# Side-chain edits in a minibinder against a PDZ domain-containing protein

This site on a lophotrochozoan PDZ domain-containing protein poses a mixed chemical problem: aromatic side chains, glycine-bearing loops and charges of both signs must be accommodated by a single surface, here that of a 94-residue minibinder.

Target: MLKPAKQPPKSPSPTKNKREPRHWNERVHECILSAGPEGLFPMVIKGGAENGQFCYIGEIKQDQMNYHSGKLHHDEILLEIQGQKVSGFTLRDLLEWLKHVSKNSAPVMFKTIKAGE

Starting binder: MEEEYSEEEIKRKLERLFSDANQIFQDAIEGRKIKKGEESPEKRLGDILEGAKFLLEKLENTGKEELKELIEIKKEAIKNIEKLRKFVKENYSN

Here is the predicted structure of the unmutated complex.
């Protein structure tokens, strides 16, 4: 069995390039969408500050999204949701904020940034 | 309190430092103006890195096997913040 070297594990977020985009301003996108009838967005949120990561979007069921403007994509980093900056949020805090702003299926503004796909 | 933090306190402090780093980065990429007397985003990220490395060393010094994966996750988080600091220095320095 080979001994592990002094190399750290290579297990960043699934995109692994999100921290070095050269033109971040050009990659910021806005999206307005509503939650479904039960106040849920059909997407998985991953990451969180407790893991040294931004909150970012995992799997999305695009055919179940209720978009009004723009579109969300896999691996986008969440910067702002309904006027609240969320880049410093833990995953738990992010999910609680989403539950709060999704009341009555009201439109919610998301500001995201692509992680370099 | 003495010089010793419990493991749970260290975890909470690291979480706060990482949260602060993410917020500093977001403010920088969104063009937030640095207020008079305020340190630059690059300097603030450097201070965060110094504090995080100090706290991580305390976890490593426990020698506890059950903390090994947590320590590696926090090491990777620190590397991520180092990349954020470099990006800010190169693209949003004052």
């Amino acid at each position: 069995m080979l001994k592990p070297a002094k190399q750290p594990p290579k297990s960043p977020s699934p995109t692994k390039n999100k921290r070095e985009p050269r033109h971040w301003n050009e990659r910021v996108h806005e999206c307005i969408l509503s939650a479904g009838p039960e106040g849920l967005f059909p997407m998985v949120i991953k990451g969180g500050a407790e893991n040294g990561q931004f909150c970012y979007i995992g799997e999305i069921k695009q055919d179940q999204m209720n978009y009004h403007s723009g579109k969300l994509h896999h691996d986008e980093i969440l910067l702002e949701i309904q006027g609240q900056k969320v880049s410093g949020f833990t995953l738990r805090d992010l999910l609680e904020w989403l539950k709060h702003v999704s009341k009555n299926s009201a439109p919610v503004m998301f500001k995201t940034i692509k992680a370099g796909e | 309190m003495e010089e010793e933090y419990s493991e749970e306190e260290i975890k909470r402090k690291l979480e706060r430092l990482f949260s602060d780093a993410n917020q500093i980065f977001q403010d920088a990429i969104e063009g937030r103006k640095i207020k008079k007397g305020e340190e630059s985003p690059e300097k603030r990220l450097g201070d965060i890195l110094e504090g995080a490395k100090f706290l991580l060393e305390k976890l490593e010094n426990t020698g506890k096997e059950e903390l090994k994966e947590l320590i590696e996750i926090k090491k990777e988080a620190i590397k991520n913040i180092e990349k954020l600091r470099k990006f800010v220095k190169e693209n949003y320095s004052n």

All structures and binding outcomes here are predictions, with no measurements behind them. Each design edits the parent, meaning the best binder so far.

## 1. N22E/F25R

On this prediction, N22E/F25R would make binding far weaker. In the parent's helix 1, Asn22 hydrogen-bonds to the backbone of target Gln53 and Ser87, while Phe25 rests against target Trp24 and Phe54. The variant cannot be placed reliably. Burying charges beside these rings may be costly, though the edits' effects cannot be separated.

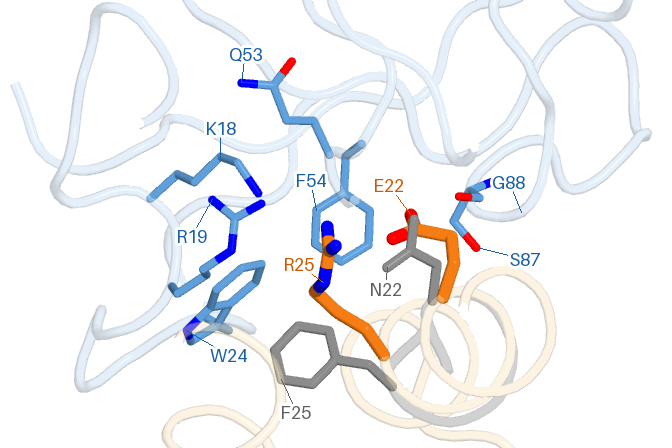
N22E/F25R overlaid on the parent's pose, with old side chains gray, new ones orange, and target residues, including Trp24, Gln53, Phe54 and Ser87, blue. These views use one predicted model apiece and draw its polar contacts as dashes; a bond that most other predictions lack is treated as absent in the text.

## 2. S19E/F87Y

With S19E/F87Y in place, predicted engagement is far worse than the parent's. Binder Ser19 originally hydrogen-bonds to the backbone of target Gly88, and binder Phe87 contacts target Trp24. No dependable pose emerges; either the larger, charged glutamate or the added tyrosine hydroxyl could be responsible.

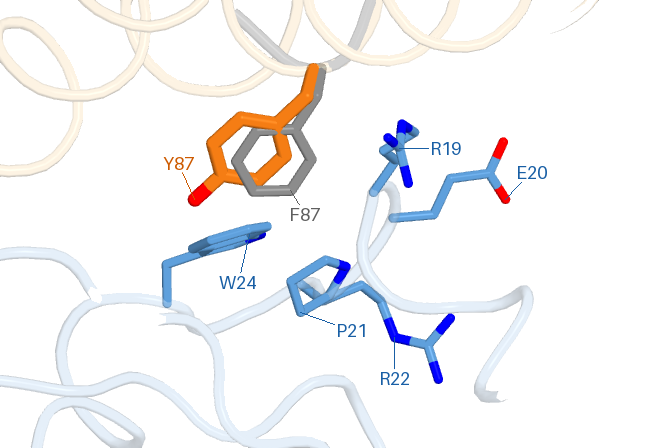
F87Y overlaid on the parent's pose, near target Arg22 and Trp24.

## 3. F25L/N91R

With F25L/N91R, the binder is expected to underperform the parent by a wide margin. Its placement is uncertain. Binder Asn91 has no persistent target contact to lose, so suspicion falls on removing the ring that meets target Trp24 and Phe54, although the arginine may contribute.

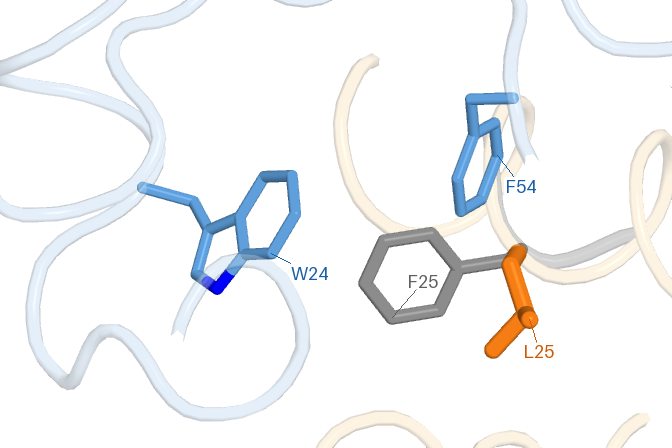
F25L overlaid on the parent's pose, beside target Trp24 and Phe54.

## 4. F25I/Y92L

Against the target, the modelled F25I/Y92L variant performs far worse than the parent. Binder Ile25 keeps target Phe54 but loses target Trp24, which binder Leu92 now contacts more fully than the tyrosine did. Aliphatic contacts may substitute poorly for a phenyl ring spanning both aromatics.

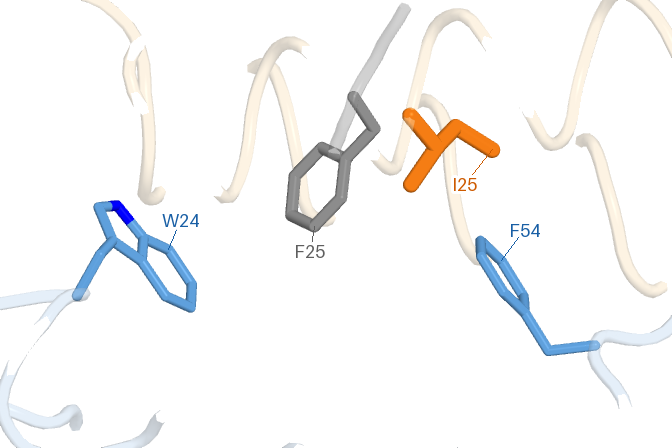
F25I beside target Trp24 and Phe54.

## 5. K79L

On this prediction, K79L would leave binding essentially unchanged. Neither side chain at this helix 3 position makes lasting target contact. The pose shifts and binder Glu15 gains a salt bridge to target Arg92, without evident benefit. The starting binder remains the parent.

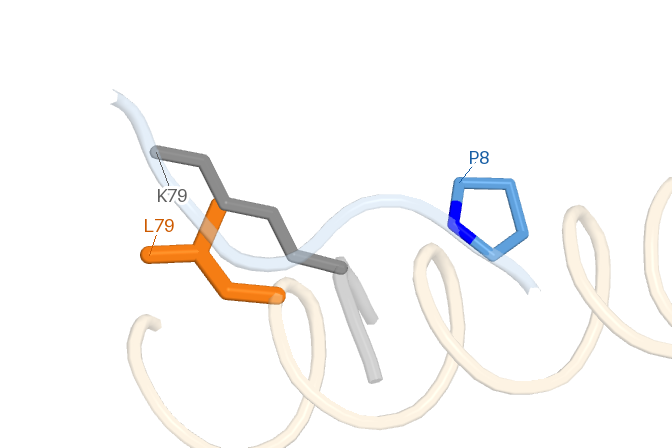
K79L with target Pro8.

## 6. A77G

With A77G in place, the target is predicted to be engaged better than by the parent. Binder Ala77 sits against target Gly52, whereas glycine only grazes target Asn51 and Gly52. Removing the methyl group may let helix 3 settle more comfortably along this loop. A77G is carried forward.

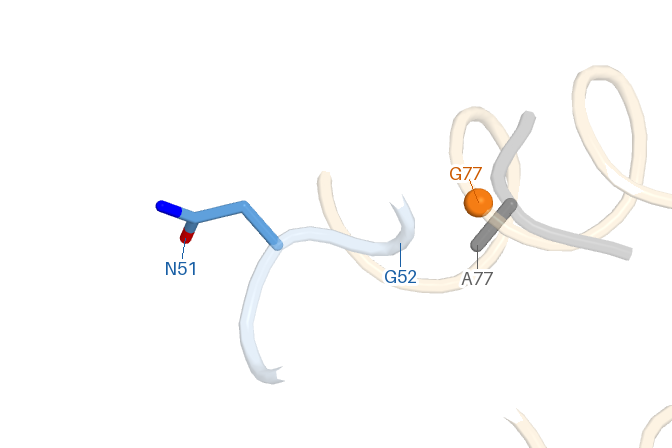
A77G beside target Asn51 and Gly52.

## 7. N80V

With N80V, the binder is computed to fall far short of the parent. The parent's Asn80 hydrogen-bonds to the backbone of target Gly52, which a valine side chain cannot do. No reliable pose results, suggesting that this bond helps locate helix 3.

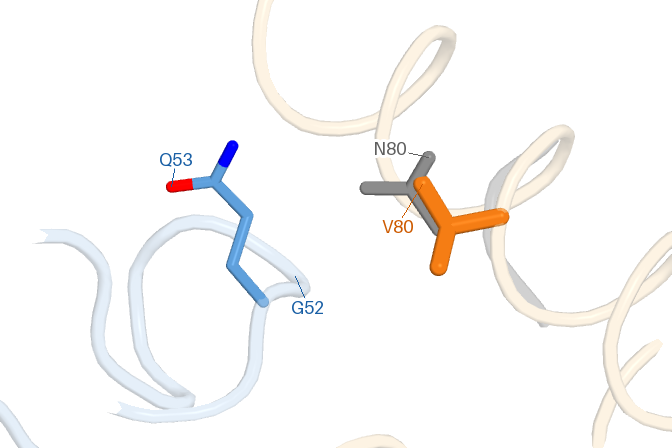
N80V overlaid on the parent's pose, beside target Gly52 and Gln53.

## 8. Q23T/G77H

The Q23T/G77H variant is predicted to perform far worse than the parent. Binder His77 contacts target Asn51 and Gly52, hydrogen-bonding to the former's backbone, but the pose shifts. Binder Thr23 merely brushes target Gly88, against which the glutamine rested. Crowding at position 77, looser packing at 23, or both may outweigh the new bond.

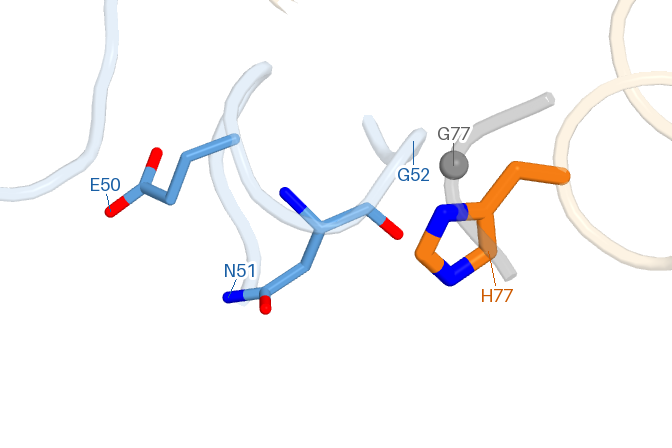
G77H beside target Glu50, Asn51 and Gly52.

## 9. N22L/L84Y

On this prediction, N22L/L84Y would make binding stronger. Binder Leu22 trades the asparagine's hydrogen bonds for packing across target Ala49, Gly52, Gln53 and Phe54. Binder Tyr84 retains target Phe54 and also reaches target Trp24. Broader nonpolar burial plausibly explains the gain, though neither edit can be credited alone. Both are carried forward.

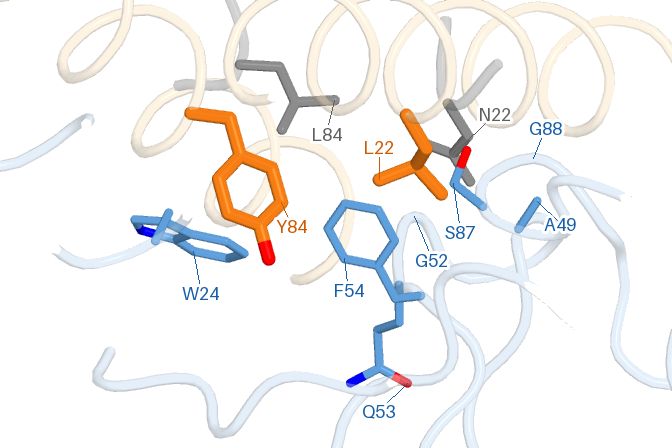
N22L/L84Y among target Trp24, Ala49, Gly52, Gln53 and Phe54.

## 10. I29D

With I29D in place, modelled engagement is worse than the parent's. Binder Asp29 still contacts target Trp24 and hydrogen-bonds to its backbone, but the isoleucine's backbone bond to target Asn25 disappears and the pose shifts. The new bond may not repay the cost of desolvating a short carboxylate side chain.

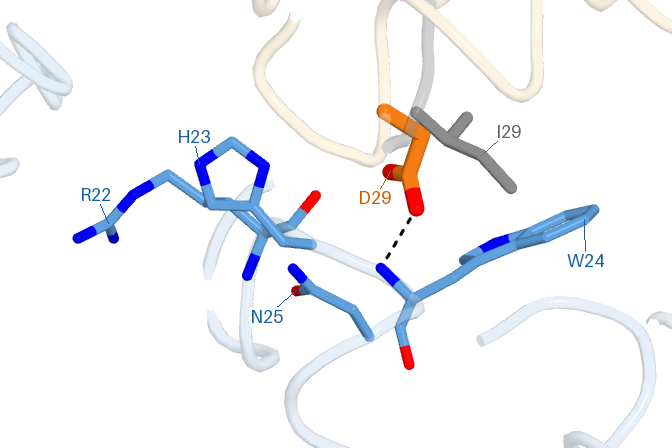
I29D near target Trp24 and Asn25.

## 11. I29E

With I29E, the binder is expected to roughly match the parent. Binder Glu29 adds hydrogen bonding to target Trp24 and a salt bridge to target Arg27. However, the pose shifts, and binder Gln26 exchanges packing on target Leu79 and Ser87 for target Trp24. Gains and losses appear to cancel, and the parent stands.

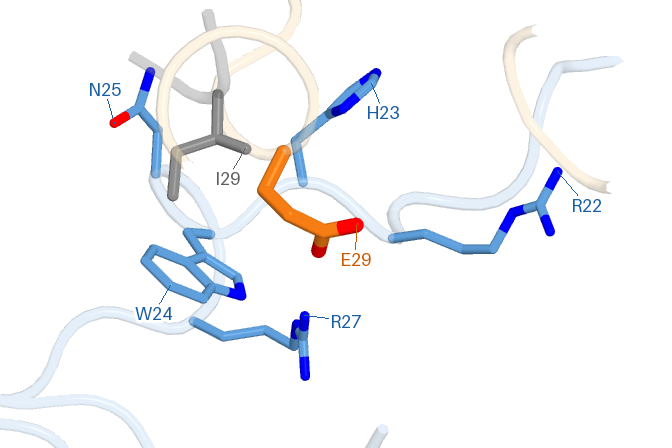
I29E near target Trp24, Asn25 and Arg27.

## 12. F18K/D27Q

Against the target, the F18K/D27Q variant is computed to perform far worse than the parent. The parent's Phe18 covers the target loop from Ala49 to Gly52, and its Asp27 pairs with target Lys85. The variant has no trustworthy pose; losing either the aromatic cover or the salt bridge could explain this.

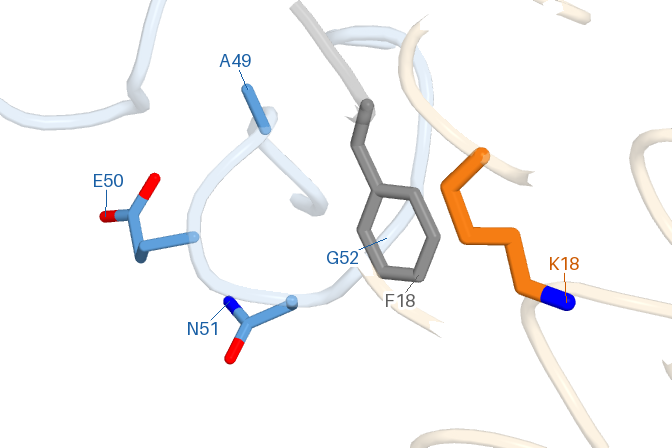
F18K overlaid on the parent's pose, beside target Ala49 to Gly52.

## 13. F18W/G77S

On this prediction, F18W/G77S would weaken binding greatly. Binder Ser77 gains a hydrogen bond to the backbone of target Asn51, but binder positions 18 and 73 both stop packing against that residue. As in design 8, added bulk may fit this loop poorly, although neither edit is isolated.

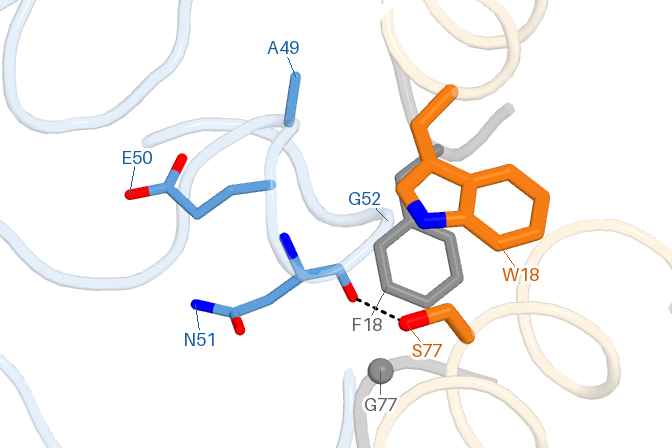
F18W/G77S beside target Ala49 to Gly52.

## 14. I29E/E30M

With I29E/E30M in place, predicted engagement is better than the parent's. Binder Met30 gives up the glutamate's salt bridge to target Lys85 and lies against target Trp24, Asn25 and Val28, while binder Glu29 hydrogen-bonds to target Trp24. Because I29E alone is about neutral, the methionine's packing probably supplies the gain, perhaps in cooperation with Glu29. Both edits are carried forward.

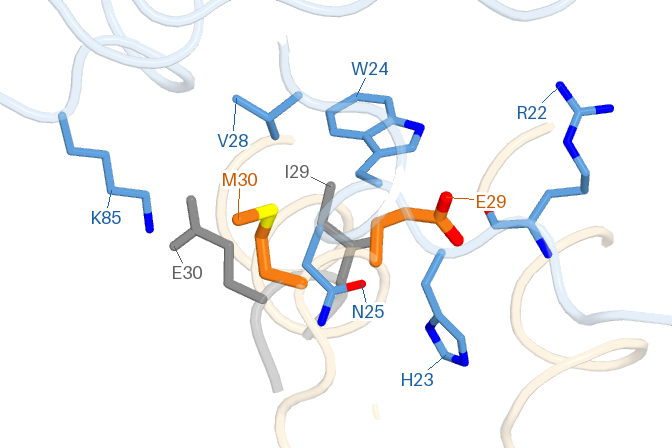
I29E/E30M with target Trp24, Asn25, Val28 and Lys85.

## 15. L22T

With L22T, the binder is predicted to underperform the parent severely. Binder Thr22 keeps target Phe54 and hydrogen-bonds to the backbone of target Gly88, but loses target Ala49, Gly52 and Gln53. Binder Asn80 also loses its bond to target Gly52. Threonine seems too small to fill the space leucine occupies.

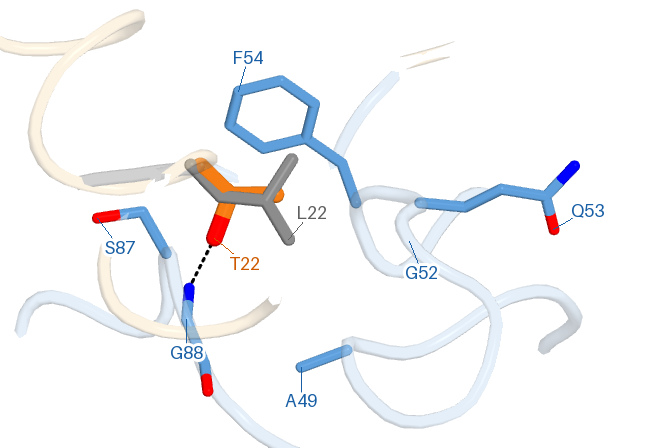
L22T among target Ala49, Gly52, Gln53, Phe54 and Gly88.

## 16. S19L/I81L

The modelled S19L/I81L variant performs worse than the parent. Binder Leu19 contacts target Ala49, Glu50 and Thr90 but forfeits the serine's bond to target Gly88, while binder Leu81 meets target Gly52 more fully than the isoleucine. The lost bond or rearranged neighbouring contacts may outweigh this packing. Neither edit is kept.

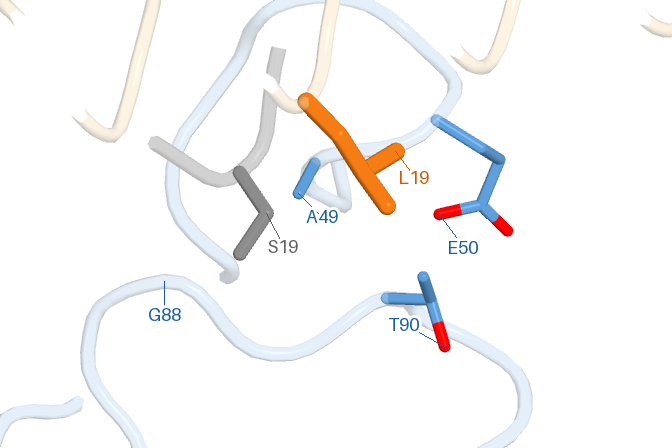
S19L near target Ala49, Glu50, Gly88 and Thr90.

## What the predictions favor

The best binder is design 14, which carries N22L/I29E/E30M/A77G/L84Y and is predicted to bind far better than the start, with a confidently modelled interface.

Final binder: MEEEYSEEEIKRKLERLFSDALQIFQDAEMGRKIKKGEESPEKRLGDILEGAKFLLEKLENTGKEELKELIEIKKEGIKNIEKYRKFVKENYSN

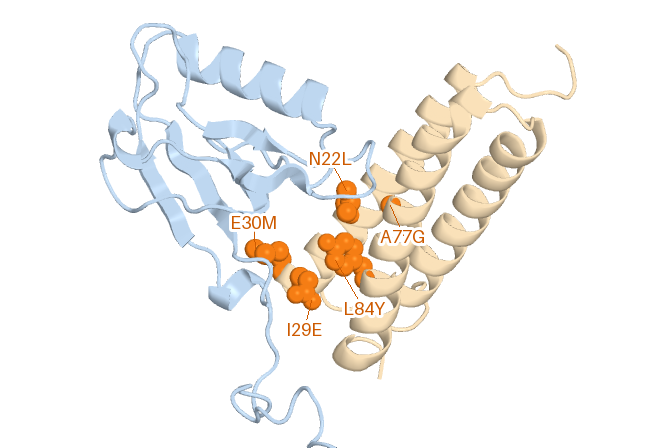
The final complex, with the target pale blue, the binder pale orange, and side chains differing from the start as orange spheres.

The predictions favor a largely nonpolar core on binder helix 1: phenylalanine at 18 over the target's Ala49–Gly52 loop, leucine at 22 between that loop and target Phe54, phenylalanine at 25 across target Trp24 and Phe54, and methionine at 30 against target Trp24 and Val28. Polar contacts flank it, with binder Glu15, Ser19, Gln26, Asp27 and Glu29 meeting target Arg92, Gly88, Ser87, Lys85 and Trp24, respectively. On helix 3, they favor glycine at 77, asparagine at 80 bonding to the loop backbone and, together with Leu22, tyrosine at 84 against target Phe54.

Single edits argue against threonine at 22, aspartate at 29 and valine at 80. Paired edits caution, less directly, against charge at 18, 22 or 25, losing the ring at 25, and enlarging 18, 19 or 77. In these models, an added hydrogen bond seldom compensates for disturbed packing.